Q: The target is a diguanylate cyclase domain-containing protein from Priestia, and the binder is a nanobody, numbered straight along its chain.
Target sequence: MLLDRESPELLAILFLDLERFKSINDTHGHHHGDVLLRRVAERLRKCIPSSDFISRHGGDEFILVLHSLKTVEEIEEMTEQIVKEMSLPFYIDGDKVLTSTSVGISLFSKECQQHIIP
Starting nanobody: DVQLVESGGGLVQPGGSLRLSCAASGRTSSVYTMGWFRQAPGKAREFVVAIRRSGTTKDAVSLEGRFTISRDNAKNTVYLQINSLRPEDTAVYYCASQDRLLIGRPIKEEDFAYWGQGTLVTVSS

Predicted complex (target, then binder):
């Protein structure tokens, strides 16, 4: 299977962990945790292009698949913006909830279609 | 594998300047954030400064503008300019790099996969 390429592109898989999610559940209860996860997904959706994917993997983990960026530098910059956006307050039933995220990134080159970066 | 080689250490007088270099070789596609740690005699190794491929820098401790990091991605080399040197800057300076992108967490020594052998900077009064 051959891809017709006009320019090289990267595939980035971002693994996002919500810091202190268990603490938020313990403090505010599981219903607040569930609402928080939905609010996080909504905000992440607004941070990335509509053609890129968001998936929740487990309780407090999200996976983003970014497929239009060309350089490692562009992926770094977008990821830093996502981290900044996730640090903004969430409002849940009138309560202000602060969280943060850490992001690990796996990079693949679309030119090879077999790259796995551990 | 990736190898990191520091250079530029030496003996300097207080108030002087020094420029350290760190060149990465080998599988440089695995080199992401690069940075400097230092270990003074009798102290734990501490984070100094790091720089991403994008040029974004992270400082762990206020260095009063005396430490400037820069990066030449084409040469896989980072530079540390140290100005207004003080006796307390005496340390072995280590170059280190991460082998994956980690964003949104504090810089931790445990997240660096590759390390140089270190270069000694001595500031004598």
């Amino acid at each position: 299977m051959l891809l017709d390429r006009e320019s090289p592109e990267l595939l980035a898989i971002l693994f996002l962990d919500l810091e202190r999610f268990k603490s938020i559940n313990d403090t505010h209860g599981h219903h607040h945790g569930d609402v928080l996860l939905r609010r996080v997904a909504e905000r992440l959706r607004k941070c990335i292009p509509s053609s890129d994917f968001i998936s929740r993997h487990g309780g407090d983990e999200f996976i983003l698949v970014l497929h239009s960026l060309k350089t490692v530098e562009e992926i770094e910059e977008m990821t830093e913006q996502i981290v900044k956006e996730m640090s903004l307050p969430f409002y849940i039933d009138g309560d202000k909830v602060l969280t943060s995220t850490s992001v690990g990134i796996s990079l693949f080159s679309k030119e090879c279609q077999q790259h796995i970066i551990p | 594998d990736v190898q990191l080689v520091e250079s530029g250490g030496g003996l300097v007088q207080p108030g002087g300047s020094l420029r350290l270099s760190c060149a990465a070789s080998g599988r440089t596609s695995s080199v992401y954030t690069m940075g400097w740690f230092r270990q003074a005699p009798g102290k734990a190794r501490e984070f100094v400064v790091a720089i991403r491929r994008s040029g974004t820098t992270k400082d762990a401790v206020s260095l009063e503008g005396r430490f400037t990091i820069s990066r030449d991605n084409a040469k896989n080399t980072v530079y540390l300019q140290i100005n207004s040197l003080r006796p307390e800057d005496t340390a072995v300076y280590y170059c280190a790099s991460q082998d994956r992108l980690l964003i949104g967490r504090p810089i931790k020594e445990e997240d660096f996969a590759y390390w140089g052998q270190g270069t000694l900077v001595t500031v004598s009064s």
Both the complexes and the verdicts on binding here are computed by modelling, not measured. The first candidate makes two replacements in CDR3, L102→I and I103→R. What would you expect them to do to the strength of binding, if anything?

A: Probably weaken it, and by a lot. In the template, I103 rests against the target's helix residues E76, T79 and E80, and its backbone pairs with that of V103 on a neighbouring strand. L102 only grazes V103 and G104. With both replacements, the model can no longer place the binder with confidence. A likely reason is that R103 puts a charge where a greasy side chain sat, though the pair was tested together. The template stays as it was.

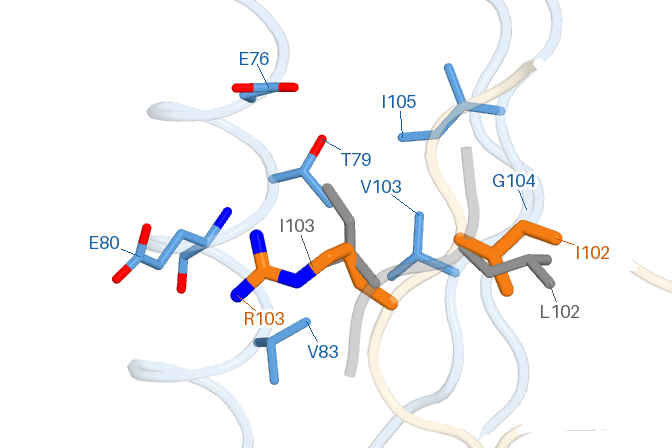
The I103→R and L102→I replacements, with the old side chains in gray, the new ones in orange and target residues E76, T79, E80, V83, V103, G104 and I105 in blue. These views use one predicted model apiece and draw its polar contacts as dashes; the text counts only contacts that most of the models share.

Q: Now I103→V with G104→E, also in CDR3. Does the binder become less sticky toward the target?

A: Yes, much less sticky, by prediction. V103 is still greasy but smaller than the isoleucine that covers E76, T79 and E80. G104 has no side chain and lies lightly against V83, T101 and S102; glutamate adds bulk and a negative charge there. Either change could be to blame, and no dependable pose remains to tell them apart. The template is unchanged.

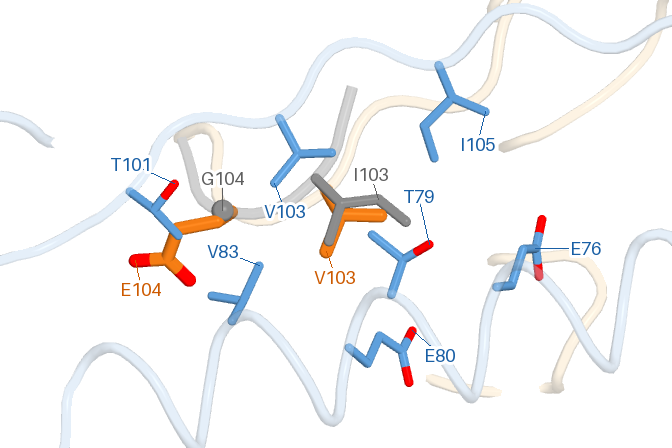
The I103→V and G104→E replacements near target residues E76, T79, E80, V83, T101, V103 and I105.

Q: Moving to CDR2, would R52→Q together with K58→R hurt how this binder sticks to the target?

A: Yes, it's predicted to hurt, plainly though not drastically. R52 lies on the target's E76 and forms a salt bridge with E80. Glutamine is uncharged and cannot make that bridge, which is the likelier cause, since K58→R keeps its positive charge and K58 only brushes E80. The new pose is too uncertain to read contacts from. Neither replacement is kept.

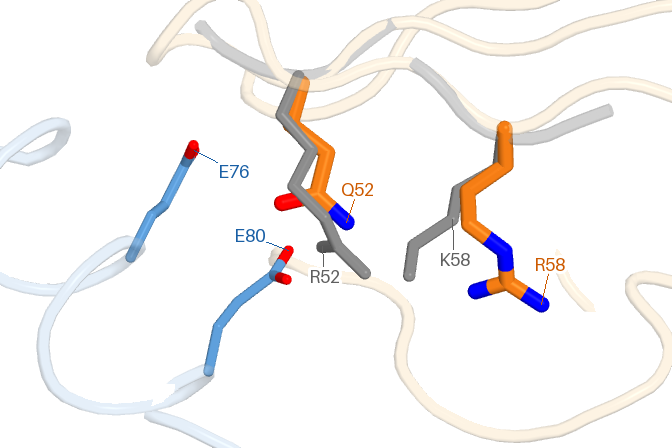
The R52→Q and K58→R replacements, laid onto the earlier design's pose, beside target residues E76 and E80.

Q: The next candidate has K58→E in CDR2 and L102→K in CDR3. What would you expect them to do to the strength of binding?

A: Probably strengthen it, by a wide margin. The new side chains don't explain why: E58 has no lasting contact with the target, and K102 merely grazes V103. The visible gains are in their CDR2 neighbours. R52 now also lies against E80, and S54 and T56 each hydrogen-bond to E80. How the replacements bring that about is unclear, and so is each one's share. Both are carried forward, so the template now has E58 and K102.

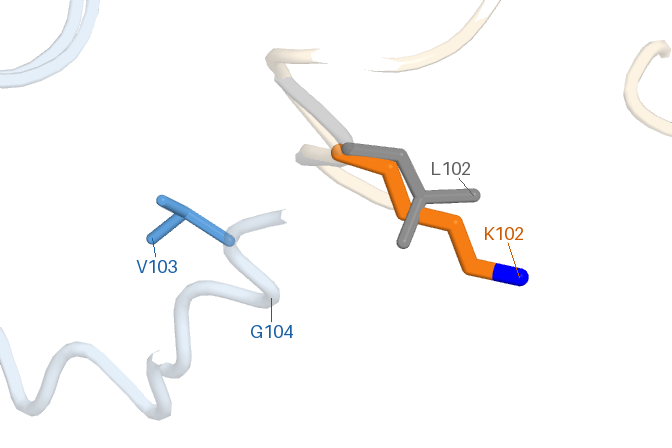
The L102→K replacement near target residues V103 and G104.

Q: On that template, take R53→K in CDR2 with G104→T in CDR3. Does the binder become less sticky?

A: Yes, less sticky, according to the model. R53 covers the target's V72 and E73, and its backbone hydrogen-bonds to E76; K53 holds none of this here. T104 does settle on S102, R105 reaches V83 and K108 forms a salt bridge with E19. Against that, Y32 loses V72 and L107, and S54 loses its bond to E80. The new contacts seem not to repay the lost ones, but the pair can't be separated. The template stays.

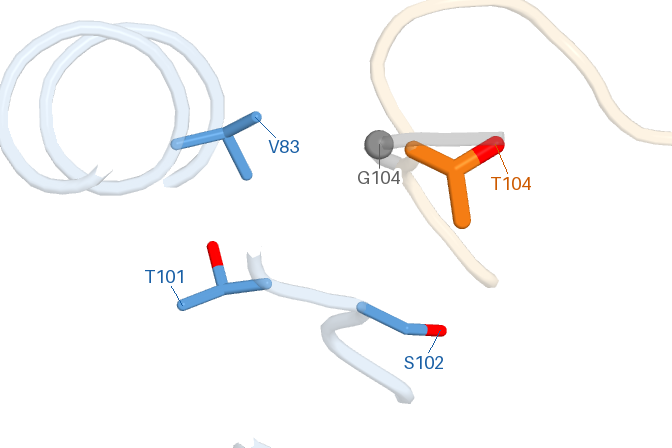
The G104→T replacement near target residues V83, T101 and S102.

Q: Would R53→W plus S54→D, both in CDR2, hurt binding?

A: Yes, severely, the prediction says. S54 touches E76 and hydrogen-bonds to both E76 and E80. Aspartate brings a negative charge to a helix face already lined with glutamates, so repulsion is a fair inference. Tryptophan also removes the positive charge of R53. No trustworthy pose survives, and the template is kept.

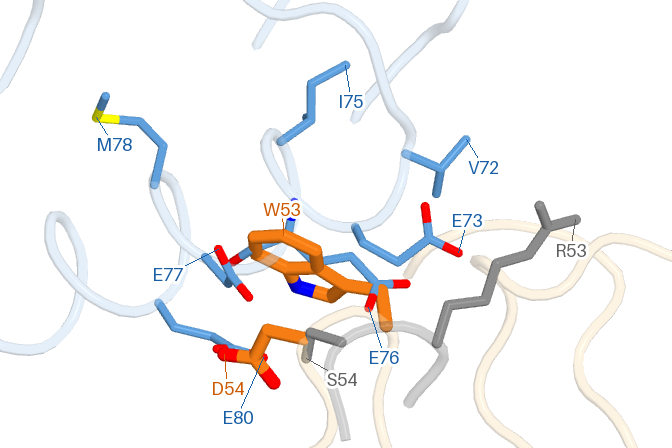
The R53→W and S54→D replacements, laid onto the earlier design's pose, near target residues V72, E73, I75, E76, E77, M78 and E80.

Q: Back in CDR3, what would you expect L101→F with I103→V to do to the strength of binding?

A: Probably weaken it greatly. L101 sits on the target's E76 and I105, and its backbone pairs with that of I105. Phenylalanine is also greasy, but it is bulkier and aromatic, and may not fit the same space. V103 is smaller than the isoleucine it replaces. The binder's placement becomes unreliable, the blame is shared, and the template holds.

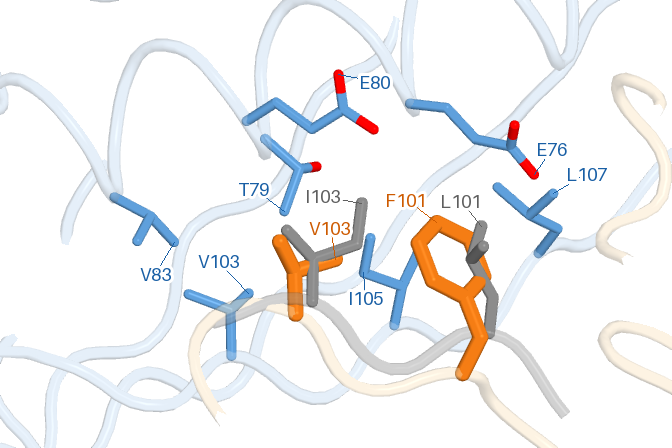
The I103→V and L101→F replacements near target residues E76, T79, E80, V83, V103, I105 and L107.

Q: Suppose R53→G and S54→G are made together. Does the binder become less sticky toward the target?

A: Yes, far less sticky in the modelling. Glycine has no side chain, so this strips away R53's cover over V72 and E73 and S54's side-chain hydrogen bonds to E76 and E80. That loss is the probable reason, though which position matters more is not shown. The model finds no convincing pose, and the template is unchanged.

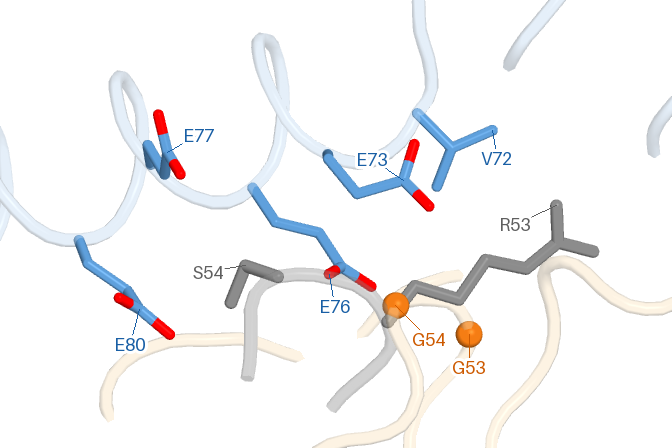
The S54→G and R53→G replacements near target residues V72, E73, E76, E77 and E80.

Q: Would T56→R in CDR2, with L101→F in CDR3, hurt binding?

A: Yes, it's predicted to hurt badly. T56 touches E80 and hydrogen-bonds to it. Arginine's positive charge ought to suit that glutamate, so charge alone gives no reason for the loss. The bulkier ring at 101 is one suspect, but the pair leaves it unproven. The interface can't be placed reliably, and neither replacement is kept.

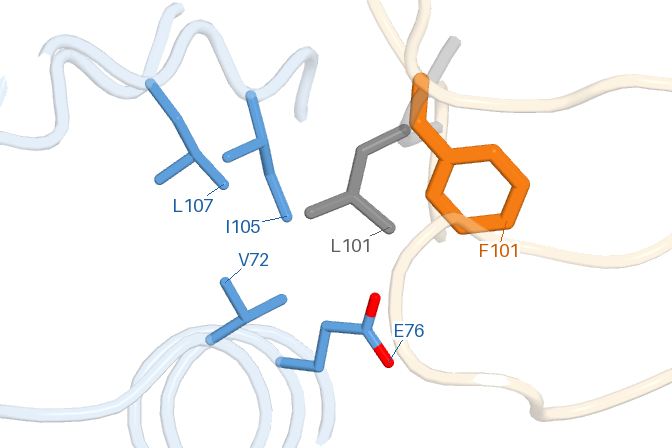
The L101→F replacement near target residues V72, E76, I105 and L107.

Q: What would you expect from S54→D with L101→F?

A: Probably much weaker binding. D54 would set a negative charge among E73, E76 and E80, while F101 would swap a compact greasy side chain for a larger ring beside E76 and I105. Both are plausible causes, and the model offers no steady pose to weigh them. The template stays in place.

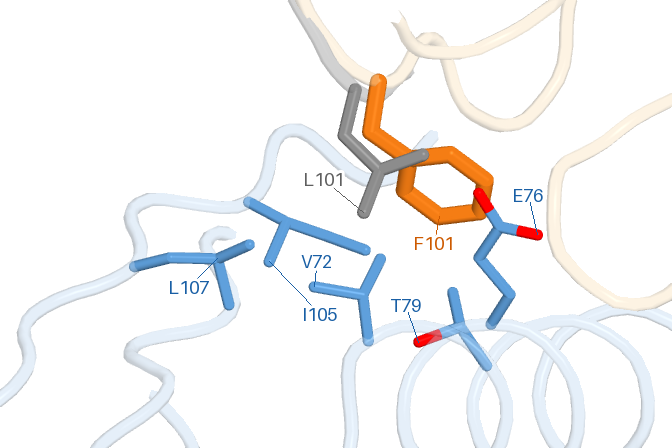
The L101→F replacement, laid onto the earlier design's pose, near target residues V72, E76, T79, I105 and L107.

Q: This candidate has T56→H, and K102→L, which restores the starting residue at 102. Does the binder become less sticky?

A: Yes, somewhat less sticky, the model suggests. H56 still lies against E80 but no longer hydrogen-bonds to it, and that lost bond may be part of the answer. L102 grazes V103 and G104, little different from K102's light touch on V103. Contacts alone don't settle how much each contributes. T56 and K102 remain in the template.

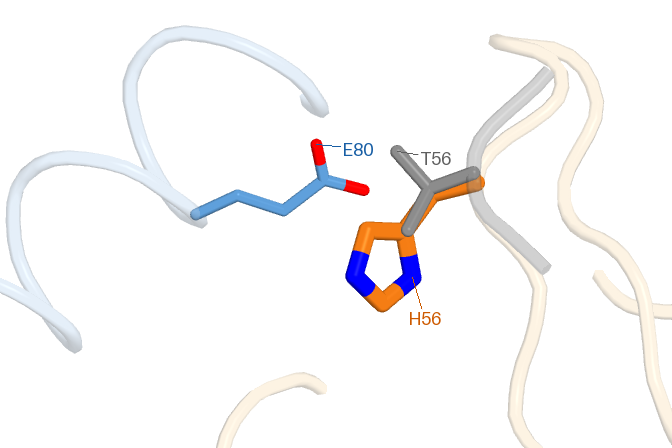
The T56→H replacement beside target residue E80.

Q: Would R53→G with L101→F hurt how this binder sticks?

A: Yes, heavily, by prediction. G53 gives up the side chain that covers V72 and E73, and F101 alters the greasy contact with E76 and I105. Losing one contact while crowding another is a reasonable reading, but only the pair was tried. The binding pose is no longer dependable, and the template stands.

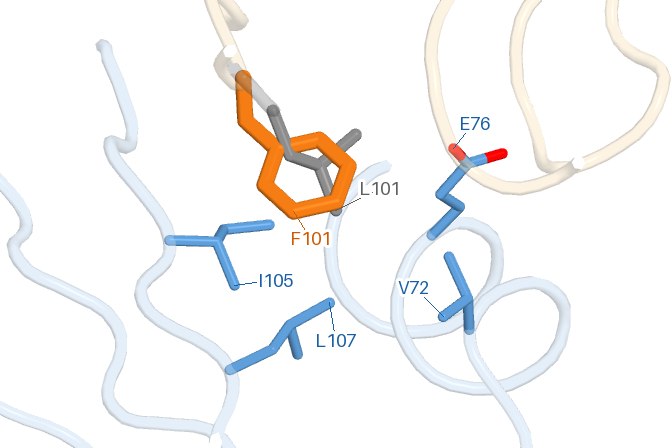
The L101→F replacement, laid onto the earlier design's pose, near target residues V72, E76, I105 and L107.

Q: Now Y32→W in CDR1 with R52→H in CDR2. What would you expect them to do to the strength of binding?

A: Probably weaken it a great deal. Y32 rests on the target's V72 and L107, and R52 makes the salt bridge with E80. Histidine is shorter than arginine and mostly uncharged at neutral pH, so a weaker hold on E80 is likely. Tryptophan is larger than tyrosine, and its effect can't be isolated. The model loses its confident placement, and Y32 and R52 stay.

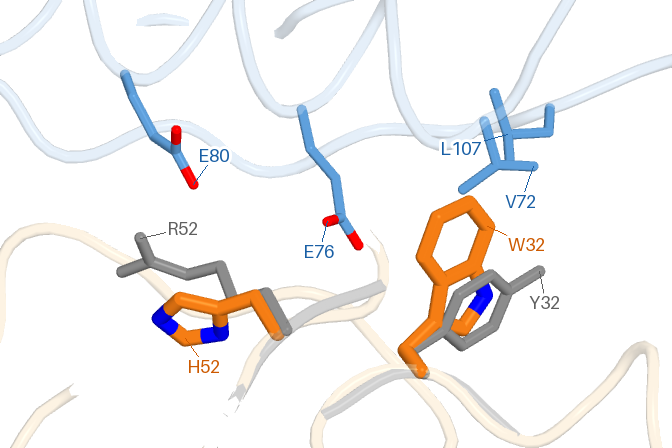
The Y32→W and R52→H replacements, laid onto the earlier design's pose, near target residues V72, E76, E80 and L107.

Q: In CDR3, does L101→Y with G104→H make the binder less sticky?

A: Yes, far less sticky, as computed. Tyrosine brings a larger ring and a polar hydroxyl to the spot where L101 meets E76 and I105. Histidine adds bulk where G104 lies lightly along V83, T101 and S102. Size is the common thread, and perhaps the cause, but no firm pose confirms it. The template is unchanged.

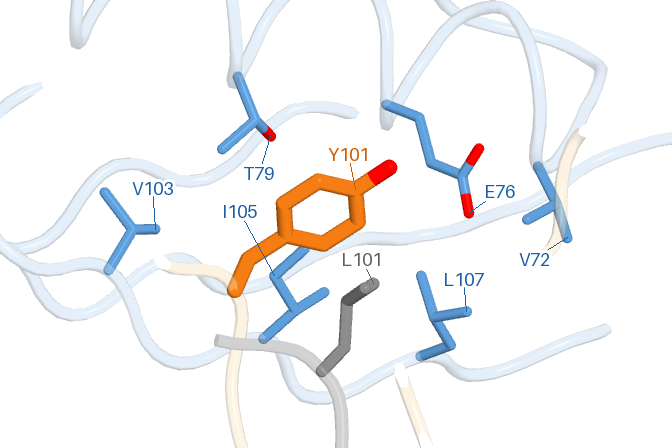
The L101→Y replacement near target residues V72, E76, T79, V103, I105 and L107.

Q: Would I103→V with G104→S, a smaller change at 104, hurt binding?

A: Yes, a plain loss is predicted, though this time the pose can be read. V103 keeps its backbone pairing with the target's V103 and touches T79, E80 and V83, but not E76. S104 sits on S102, R105 reaches V83 and K108 bridges to E19. Meanwhile Y32 loses L107, and R53 loses V72 and E73. The local gains apparently don't cover those losses. The template stays.

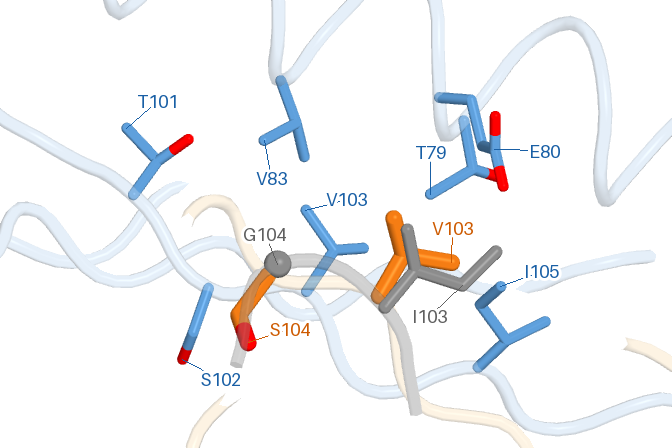
The I103→V and G104→S replacements near target residues T79, E80, V83, T101, S102, V103 and I105.

Q: What would you expect R53→K with S54→N, both in CDR2, to do to the strength of binding?

A: Probably strengthen it. K53 keeps R53's contacts with V72 and E73 and the backbone hydrogen bond to E76. N54 touches E73 and E77 as well as E76, and still hydrogen-bonds to E80. Asparagine is a larger polar side chain than serine, which may explain the wider reach, though the pair shares the credit. Both are carried forward, joining E58 and K102.

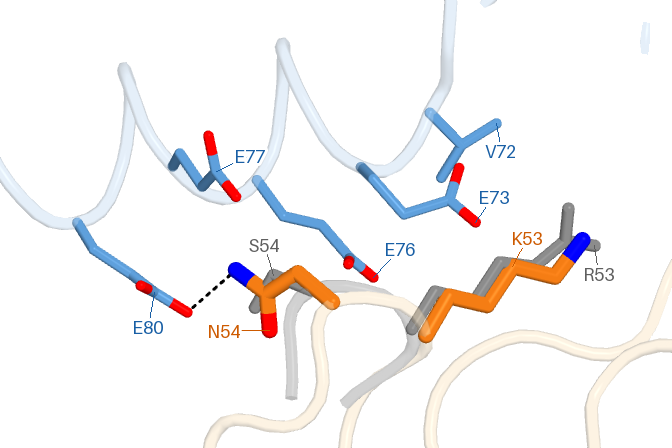
The S54→N and R53→K replacements near target residues V72, E73, E76, E77 and E80.

Q: From this template, does N54→T with L101→F make the binder less sticky?

A: Yes, much less sticky, by prediction. Threonine lacks asparagine's amide, so N54's contacts along E73, E76 and E77 and its bond to E80 are at risk. L101 now also touches L107, and F101 would disturb that greasy patch. Either could matter, and the pose is too doubtful to say. N54 and L101 are kept.

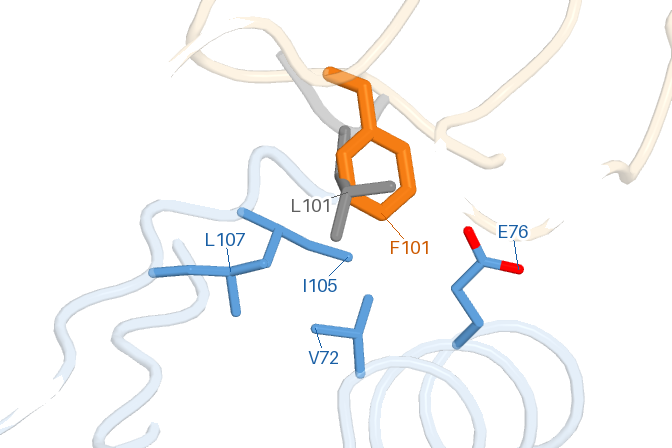
The L101→F replacement near target residues V72, E76, I105 and L107.

Q: Would S30→Y in CDR1 with T56→F in CDR2 hurt binding?

A: Yes, strongly, the model predicts. S30 has no lasting contact with the target, so there is little to explain at that position. T56 hydrogen-bonds to E80, which phenylalanine's side chain cannot do, and that is the clearer suspect. No reliable pose emerges, and the template is unchanged.

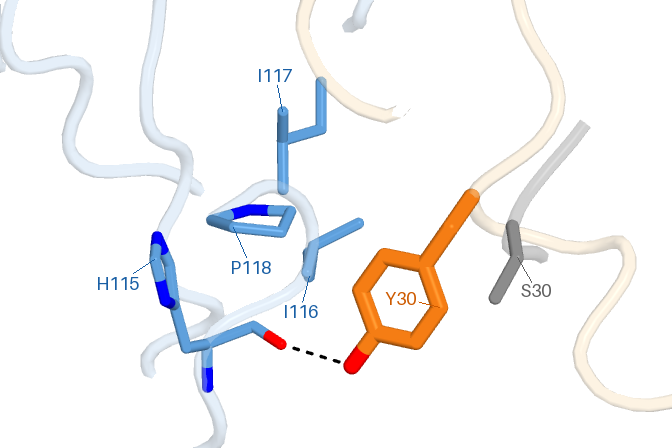
The S30→Y replacement near target residues H115, I116, I117 and P118.

Q: Which design is best overall, then?

A: It is the template with K58→E, L102→K, R53→K and S54→N, predicted to bind far better than the starting nanobody, with moderate confidence in its modelled interface.
Best design: DVQLVESGGGLVQPGGSLRLSCAASGRTSSVYTMGWFRQAPGKAREFVVAIRKNGTTEDAVSLEGRFTISRDNAKNTVYLQINSLRPEDTAVYYCASQDRLKIGRPIKEEDFAYWGQGTLVTVSS

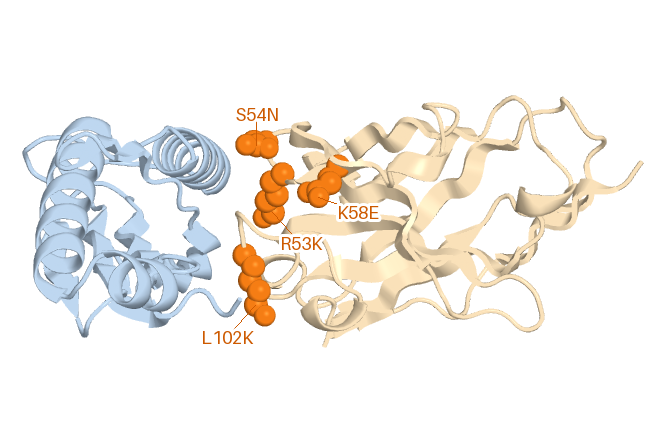
The whole final complex, with the target in pale blue, the binder in pale orange and the side chains that differ from the start as orange spheres.

Q: What does this target want from a binder?

A: The predictions favor a CDR2 that suits a glutamate-lined helix and a CDR3 that lays greasy side chains between that helix and the neighbouring strand.

In CDR2, keep arginine at 52 for the salt bridge with E80; glutamine and histidine both appear in losing pairs. At 53, a long, positively charged side chain looks best. Lysine does well beside N54 but poorly beside T104, while glycine and tryptophan appear only in losses. At 54, favor a small polar, uncharged residue, asparagine above all, and avoid aspartate near those glutamates. At 56, threonine's hydrogen bond to E80 seems worth keeping, since arginine, histidine and phenylalanine all come with losses.

In CDR3, leucine at 101 looks hard to replace: phenylalanine fails badly beside five different partners, and tyrosine fails too, though never alone. Isoleucine at 103 is preferred over valine or arginine. Glycine at 104 is the safe choice, as every larger residue tried there accompanies a loss. In CDR1, keep tyrosine at 32 against V72 and L107; the one test of tryptophan there is confounded by R52→H.

E58 and K102 belong to the best design, but their own contacts don't say why, so they are better treated as a useful pair than as a rule. Nearly every lesson here rests on paired replacements, so testing them singly would be the way to firm them up.